# Reading the edits to a nanobody against phosphate propanoyltransferase

The target, phosphate propanoyltransferase from the Parcubacteria group: MSKIIIEISARHAHLSKADFEAVFGKGAELTMLRRLSQPHSYAANEVVDLKTSKDELKNVRILGPLKDRTQVEISKTDSYYLGIPALTRESGNLDGTPGLTIIGPKGEVKIRSGVILAHRHIHASPADAKKYKVKRGQLVSVKFHGPRGVKFYNVLVRVDKKFSWRMQIDTDEANAAGIDEEHNVGEVIVA

The starting binder, a 120-residue nanobody (VHH): EVQLVESGGGLVQAGGSLRLSCAASGFRFSIKDMYWYRQAPGKEREWVAAILPDGRTYYADSVKGRFTISRDNSKNTVYLQMNSLKPEDTAVYYCNVHRGYLHGDGYSYWGQGTQVTVSS

The site combined the target's strand around E7 to S9, nearby A10, H12 and L63, the stretch from M32 to P39, and outlying charged residues including D128, R166, E181 and E182. The nanobody started with CDR3 lying along that strand, CDR1 reaching E182 and R166, and CDR2 reaching P39 and D128. Its framework residues Y37 and W47 rested against target M32 to R35.

All structures here were modelled, so read every effect on binding as a prediction rather than a measurement. Positions run sequentially along each chain, without antibody numbering. Edits are always to the binder, and each mutant was compared with the parent sequence, meaning the best design up to that point.

## 1. R56->E

In complex with the target, R56->E was predicted to be an affinity-reducing change. R56, in CDR2, had formed a salt bridge with target D128. The mutant could not be placed reliably, but glutamate would presumably have turned that attraction into repulsion. The parent sequence was kept.

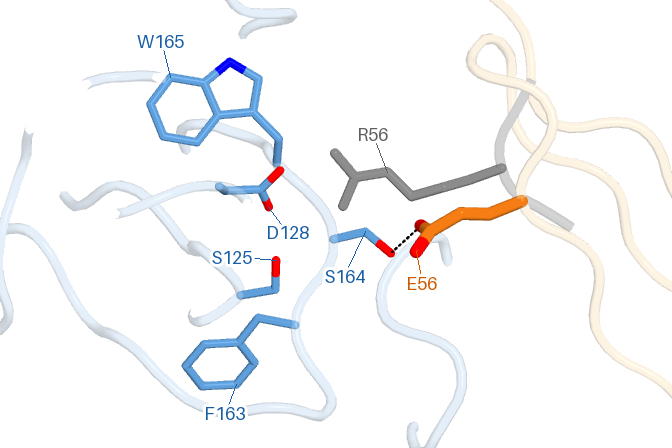
R56->E near target D128, F163 and S164, with the old side chain in gray, the new one in orange and target residues in blue. These views use one predicted model apiece and draw its polar contacts as dashes; a bond that most other predictions lack is treated as absent in the text.

## 2. R99->W/Y101->G/L102->Q

All told, R99->W/Y101->G/L102->Q was predicted to bind far more weakly, and it was dropped. In the parent's CDR3, R99 had paired with target E181 and E182, Y101 had rested on target I8, A10 and T171, and L102 had hydrogen-bonded backbone to backbone with target I8. No trustworthy pose emerged. Losing a charge and an aromatic ring together could explain the decline, but the blame could not be divided.

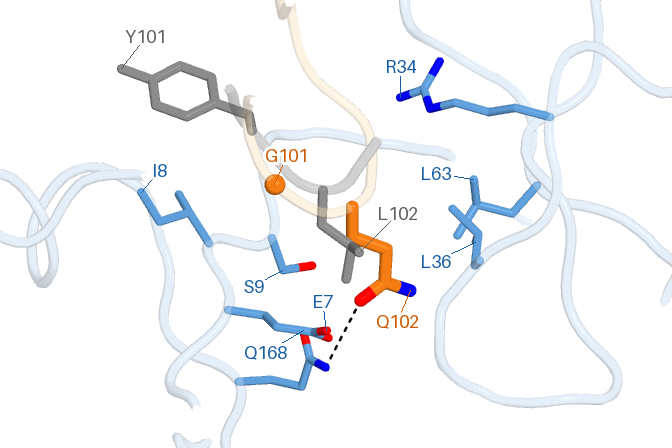
L102->Q and Y101->G with target E7, I8, S9 and R34.

## 3. D33->H/Y35->T/R99->H

Introducing D33->H/Y35->T/R99->H gave essentially no shift in predicted binding, so the parent sequence stayed. In CDR1, H33 gave up the salt bridge to target R166, but escaped the like charge of target E7 and engaged target R35. T35 lost the tyrosine's contact with that arginine, while H99 touched target E181 without the old salt bridges.

The pose also moved. Binder K32 gained a salt bridge to target E181, and binder Y37 let go of target R34 and R35. Gains and losses may simply have cancelled.

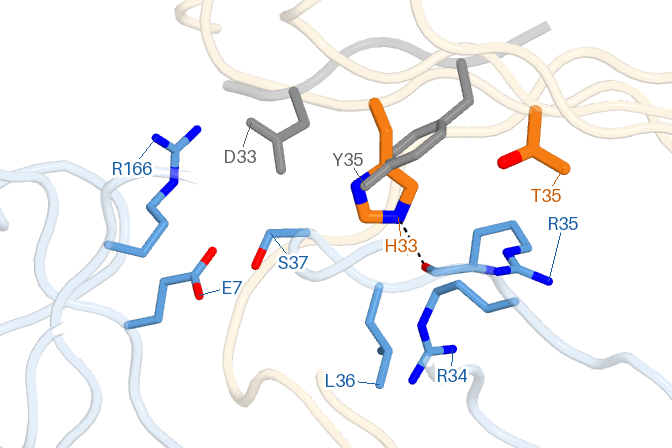
D33->H and Y35->T with target E7, R35 and R166.

## 4. R28->T/Y101->R/H103->Y

For the complex, R28->T/Y101->R/H103->Y was computed to be affinity-enhancing, and it became the parent sequence. T28, in CDR1, kept a backbone hydrogen bond to target E182 and bonded to its side chain too. R101 still lay against target I8 and T171, and its long, polar-tipped side chain added a hydrogen bond to target N175.

Y103 lost the histidine's hydrogen bond to target S9, but covered target L36 and R61 as well as S9, H12 and L63. The larger ring plausibly filled that patch better, although this mutant isolated no single edit. Meanwhile, binder L102 lost contacts with target R34 and Q168.

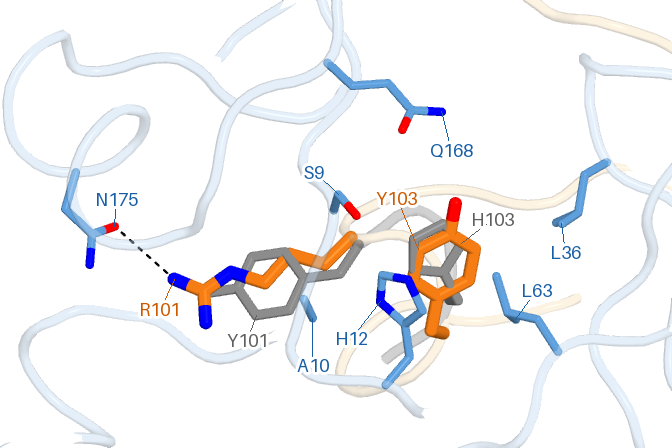
H103->Y and Y101->R with target S9, H12, L36, L63 and N175.

## 5. T28->A/Y35->F/R56->G

Overall, T28->A/Y35->F/R56->G bound much more weakly in the prediction and was discarded. A28 no longer held target E182, and G56 had no side chain to reach target D128 or S164. F35 lay against target R35 just as tyrosine had, so the lost polar anchors were the likelier cause.

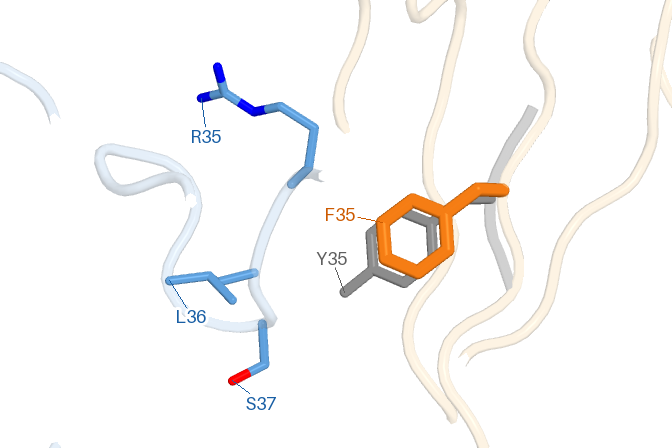
Y35->F beside target R35, L36 and S37.

## 6. R56->E/Y58->L/Y103->S

With R56->E/Y58->L/Y103->S came a large decline in predicted binding, leaving the parent sequence in place. E56 hydrogen-bonded to target S164 but forfeited the salt bridge to target D128. L58, also in CDR2, still met target P39, without the bond the parent's tyrosine made to S164. S103 only grazed the area its predecessor had covered. Binder residues 101 and 102 picked up contacts, apparently too little to compensate.

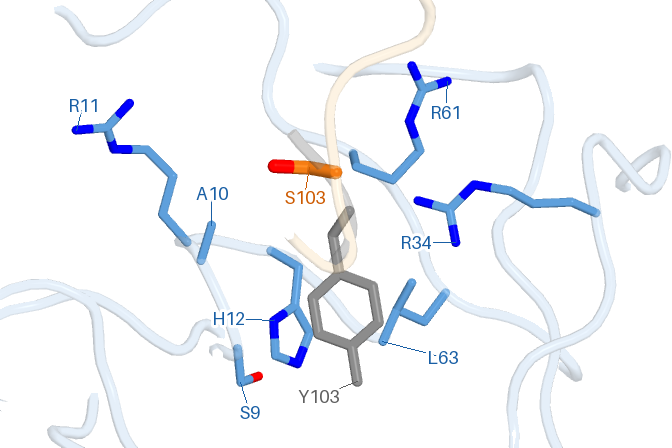
Y103->S with target S9, H12, R61 and L63.

## 7. Y58->L

On its own, Y58->L was predicted to be strongly affinity-reducing and was not kept. Leucine preserved the contact with target P39 but could not hydrogen-bond to target S164. Either the ring or its hydroxyl evidently mattered, and this edit removed both.

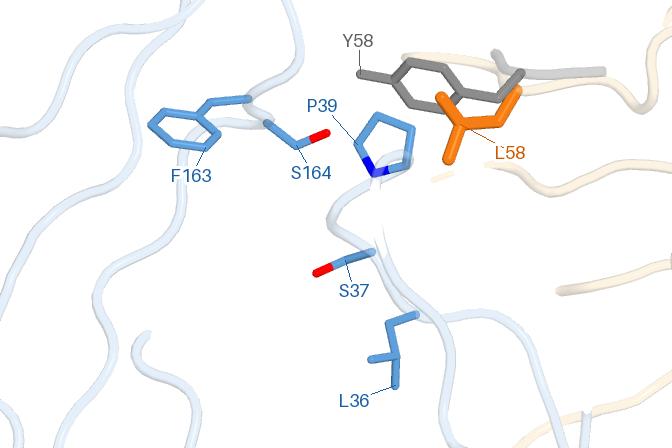
Y58->L with target P39, F163 and S164.

## 8. Y58->S/R101->G/S108->T

Taken together, Y58->S/R101->G/S108->T was expected to bind far more weakly, and the parent sequence stood. S58 had a hydroxyl but seemed too short to use it, making no lasting target contact. G101 lost the hold on target T171 and N175 and merely brushed I8 and R34. Position 108, in CDR3, hardly met target R34 with either side chain, which pointed to the two truncations as the probable cause.

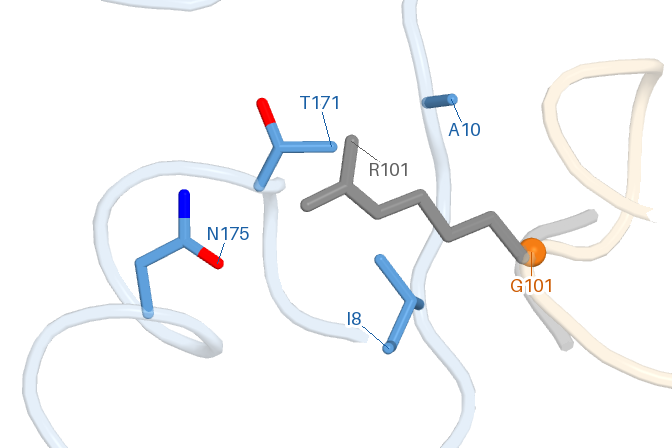
R101->G with target I8, A10, T171 and N175.

## 9. D33->K

Introducing D33->K brought a steep drop in predicted binding, so it was rejected. D33 had sat close to target E7, a like charge, while forming a salt bridge with target R166. Lysine might have suited E7, but it would have put a long, positive side chain near R166. That explanation remained an inference, because the mutant gave no dependable pose.

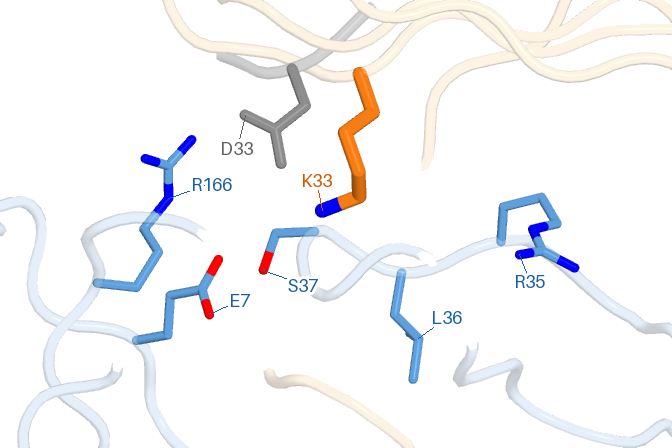
D33->K with target E7, R35 and R166.

## 10. Y58->F

In the modelled complex, Y58->F was a strongly affinity-reducing change and was set aside. The ring still rested on target P39, but the hydrogen bond to target S164 went with the hydroxyl. A backbone bond regained between binder L102 and target R34 did not rescue it. Together with the leucine mutant, this suggested that position 58 needed a polar group able to reach S164.

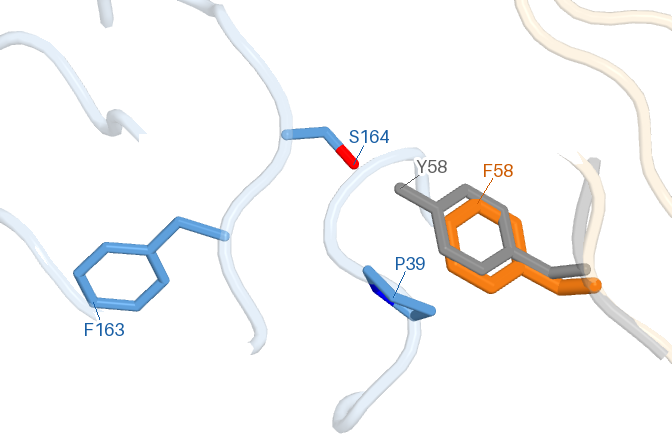
Y58->F with target P39, F163 and S164.

## 11. K32->N/G100->D/Y103->T

All told, K32->N/G100->D/Y103->T was computed to bind much more weakly, and the parent sequence remained. K32, in CDR1, had hydrogen-bonded to the backbone of target E181, and G100, in CDR3, had lightly touched the same residue. The mutant's placement was uncertain. An aspartate near that glutamate may have been repelled, and threonine could hardly have covered the surface that Y103 had.

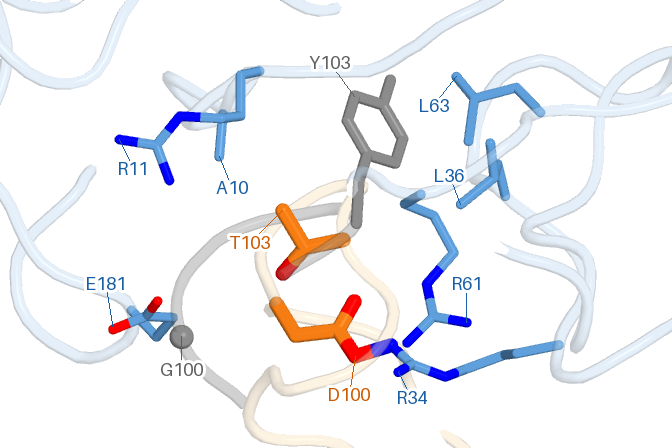
Y103->T and G100->D with target L36, R61, L63 and E181.

## 12. Y103->V

Making Y103->V led to a decline in predicted binding, and tyrosine was retained. Valine touched target A10, H12 and L63 but lost S9, L36 and R61. Binder L102 took over the contact with L36, while binder Y37 slipped off target R34. A small hydrophobic side chain apparently could not replace the broad ring.

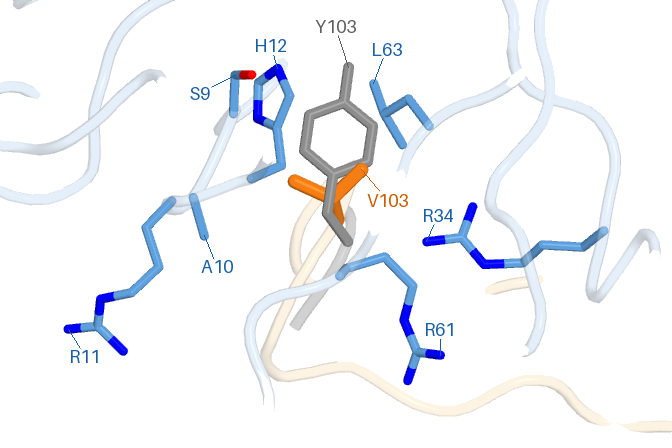
Y103->V with target S9, A10, H12, R61 and L63.

## 13. F27->K/H98->E/R101->D

As a set, F27->K/H98->E/R101->D was predicted to reduce affinity sharply and went no further. F27, in CDR1, had only skimmed target E182, whereas H98, in CDR3, had leaned on and hydrogen-bonded to target R34. Aspartate at 101 was probably too short to span target I8, T171 and N175 as arginine had. Without a reliable pose, the contacts could not settle the cause.

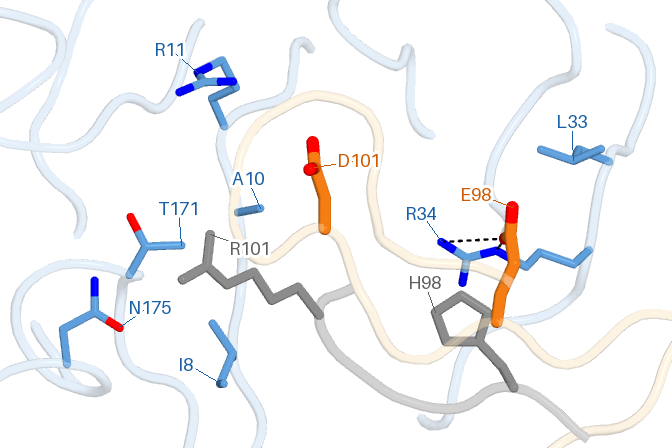
R101->D and H98->E with target I8, R34, T171 and N175.

## 14. R56->K/Y58->R/H98->Y

On balance, R56->K/Y58->R/H98->Y was predicted to bind about as well as the parent sequence, which was kept. K56 preserved the salt bridge to target D128 and bonded to the backbone of target F163. R58 maintained both the contact with target P39 and the hydrogen bond to S164, adding one to the K162 backbone. Y98 engaged target R34 as histidine had. Each replacement did its predecessor's main job, which probably explained the even result.

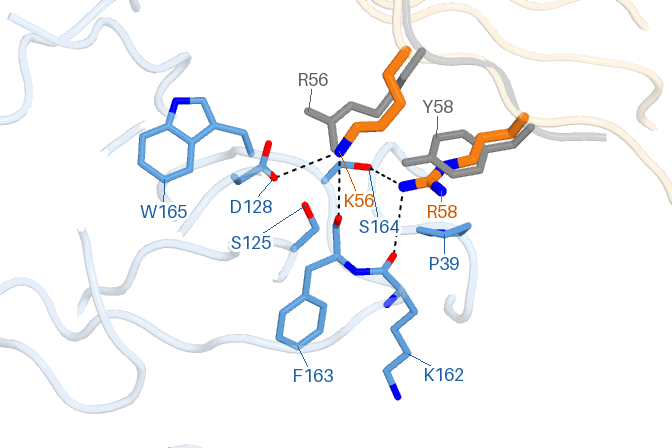
R56->K and Y58->R with target P39, D128, K162, F163 and S164.

## 15. Y35->S

Introducing Y35->S produced a decline in predicted binding, so it was not adopted. The tyrosine ring had lain against target R35, and serine made no stable contact. Aromatic faces pack well against arginine, so that loss was the likely cost. Threonine had lost the same contact in mutant 3, where the other edits and the shifted pose may have offset it.

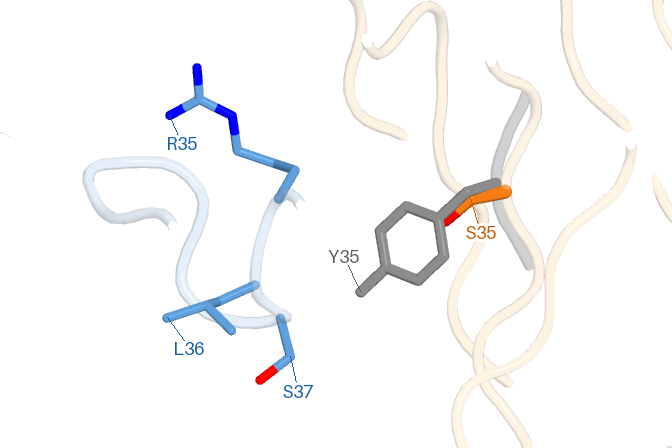
Y35->S beside target R35, L36 and S37.

## 16. L102->N

For the bound nanobody, L102->N was predicted to be affinity-enhancing, and it became the new parent sequence. The backbone hydrogen bonds to target I8 and A10 persisted. Where leucine had simply rested against target E7 and I8, asparagine hydrogen-bonded to target E7 and R34. An amide can both donate and accept, which likely suited this spot between opposite charges. Glutamine had appeared here in mutant 2, but its companion edits prevented a fair comparison.

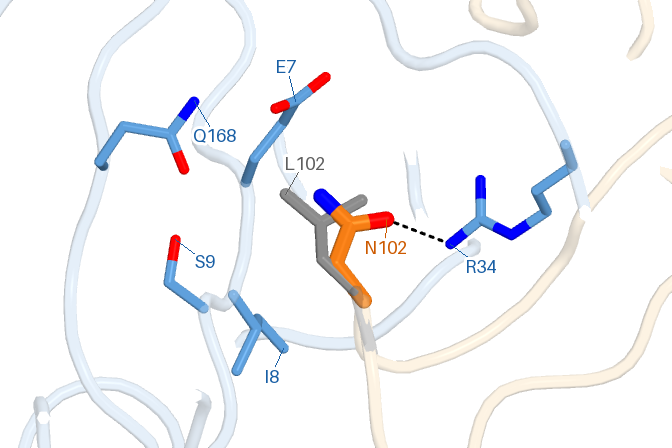
L102->N with target E7, I8, S9 and R34.

## 17. Y35->F/R56->K/H98->Y

All told, Y35->F/R56->K/H98->Y was predicted to bind more strongly and took over as the parent sequence. F35 stayed against target R35. K56 held target D128 and traded contact with S164 for a hydrogen bond to the F163 backbone. Y98 rested on target R34, though without the histidine's hydrogen bond.

The contacts did not clearly explain the gain. K56 and Y98 had also been in the neutral mutant 14, which differed at positions 35, 58 and 102, so no single edit could take the credit.

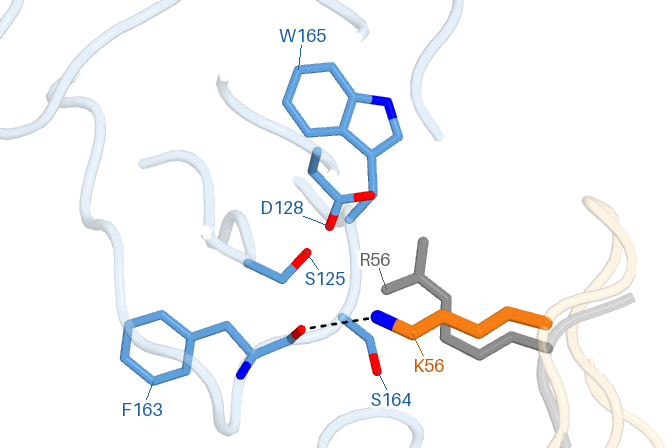
R56->K with target D128, F163 and S164.

## 18. F35->Y/R101->Y/N102->L

Introducing F35->Y/R101->Y/N102->L caused a large fall in predicted binding, and the parent sequence was kept. These edits restored starting residues. Y35 met target R35 as before, but Y101 lost the hydrogen bond to target N175, and L102 lost those to target E7 and R34. Both CDR3 residues still packed against the target, and binder Y98 gained a bond to R34. The lost polar contacts were the likeliest explanation, consistent with mutant 16.

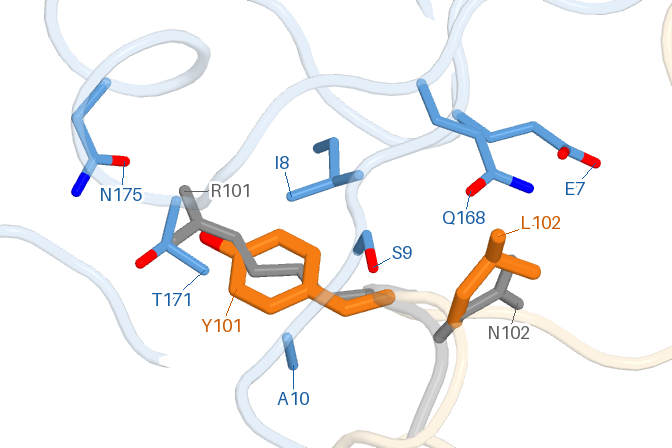
N102->L and R101->Y with target E7, I8, A10, T171 and N175.

## What the predictions favor at this site

The best design overall was mutant 17: EVQLVESGGGLVQAGGSLRLSCAASGFTFSIKDMFWYRQAPGKEREWVAAILPDGKTYYADSVKGRFTISRDNSKNTVYLQMNSLKPEDTAVYYCNVYRGRNYGDGYSYWGQGTQVTVSS

It carried R28->T/Y35->F/R56->K/H98->Y/Y101->R/L102->N/H103->Y. Its modelled interface was confident, and its predicted binding was far better than that of the starting nanobody.

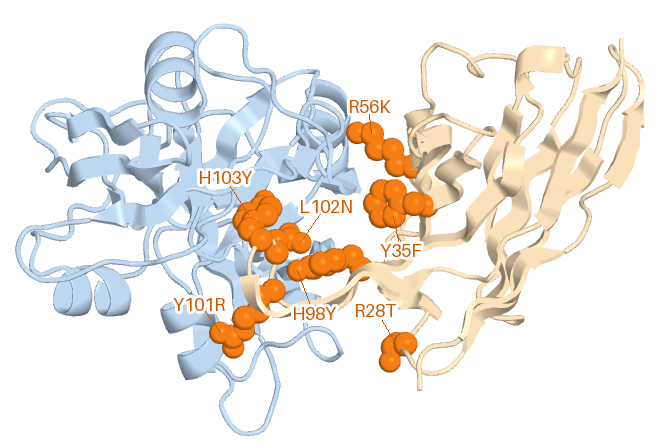
The whole final complex, with the target in pale blue, the binder in pale orange and side chains that differ from the start as orange spheres.

In CDR3, the predictions favored a backbone paired with target I8 and A10, asparagine at 102 bridging target E7 and R34, and a broad ring at 103 over target H12, L36, R61 and L63. Arginine at 101, reaching target N175, and tyrosine at 98, against target R34, also featured, though neither was tested alone.

In CDR2, they favored lysine or arginine at 56 for target D128. Position 58 needed a long side chain that could both rest on target P39 and hydrogen-bond to S164. Tyrosine did so, as did arginine in a combined mutant.

In CDR1, they favored an aromatic residue at 35 against target R35, and aspartate over lysine at 33 near target R166. Binder T28, K32 and R99 held target E181 and E182, while framework Y37 and W47 supported the contact around target R35.

The changes to avoid, on these predictions, were charge reversal at 33 or 56, small side chains at 35 or 103, and purely hydrophobic residues at 58 or 102. At those last two positions, packing alone appeared to be a poor substitute for a well-placed hydrogen bond.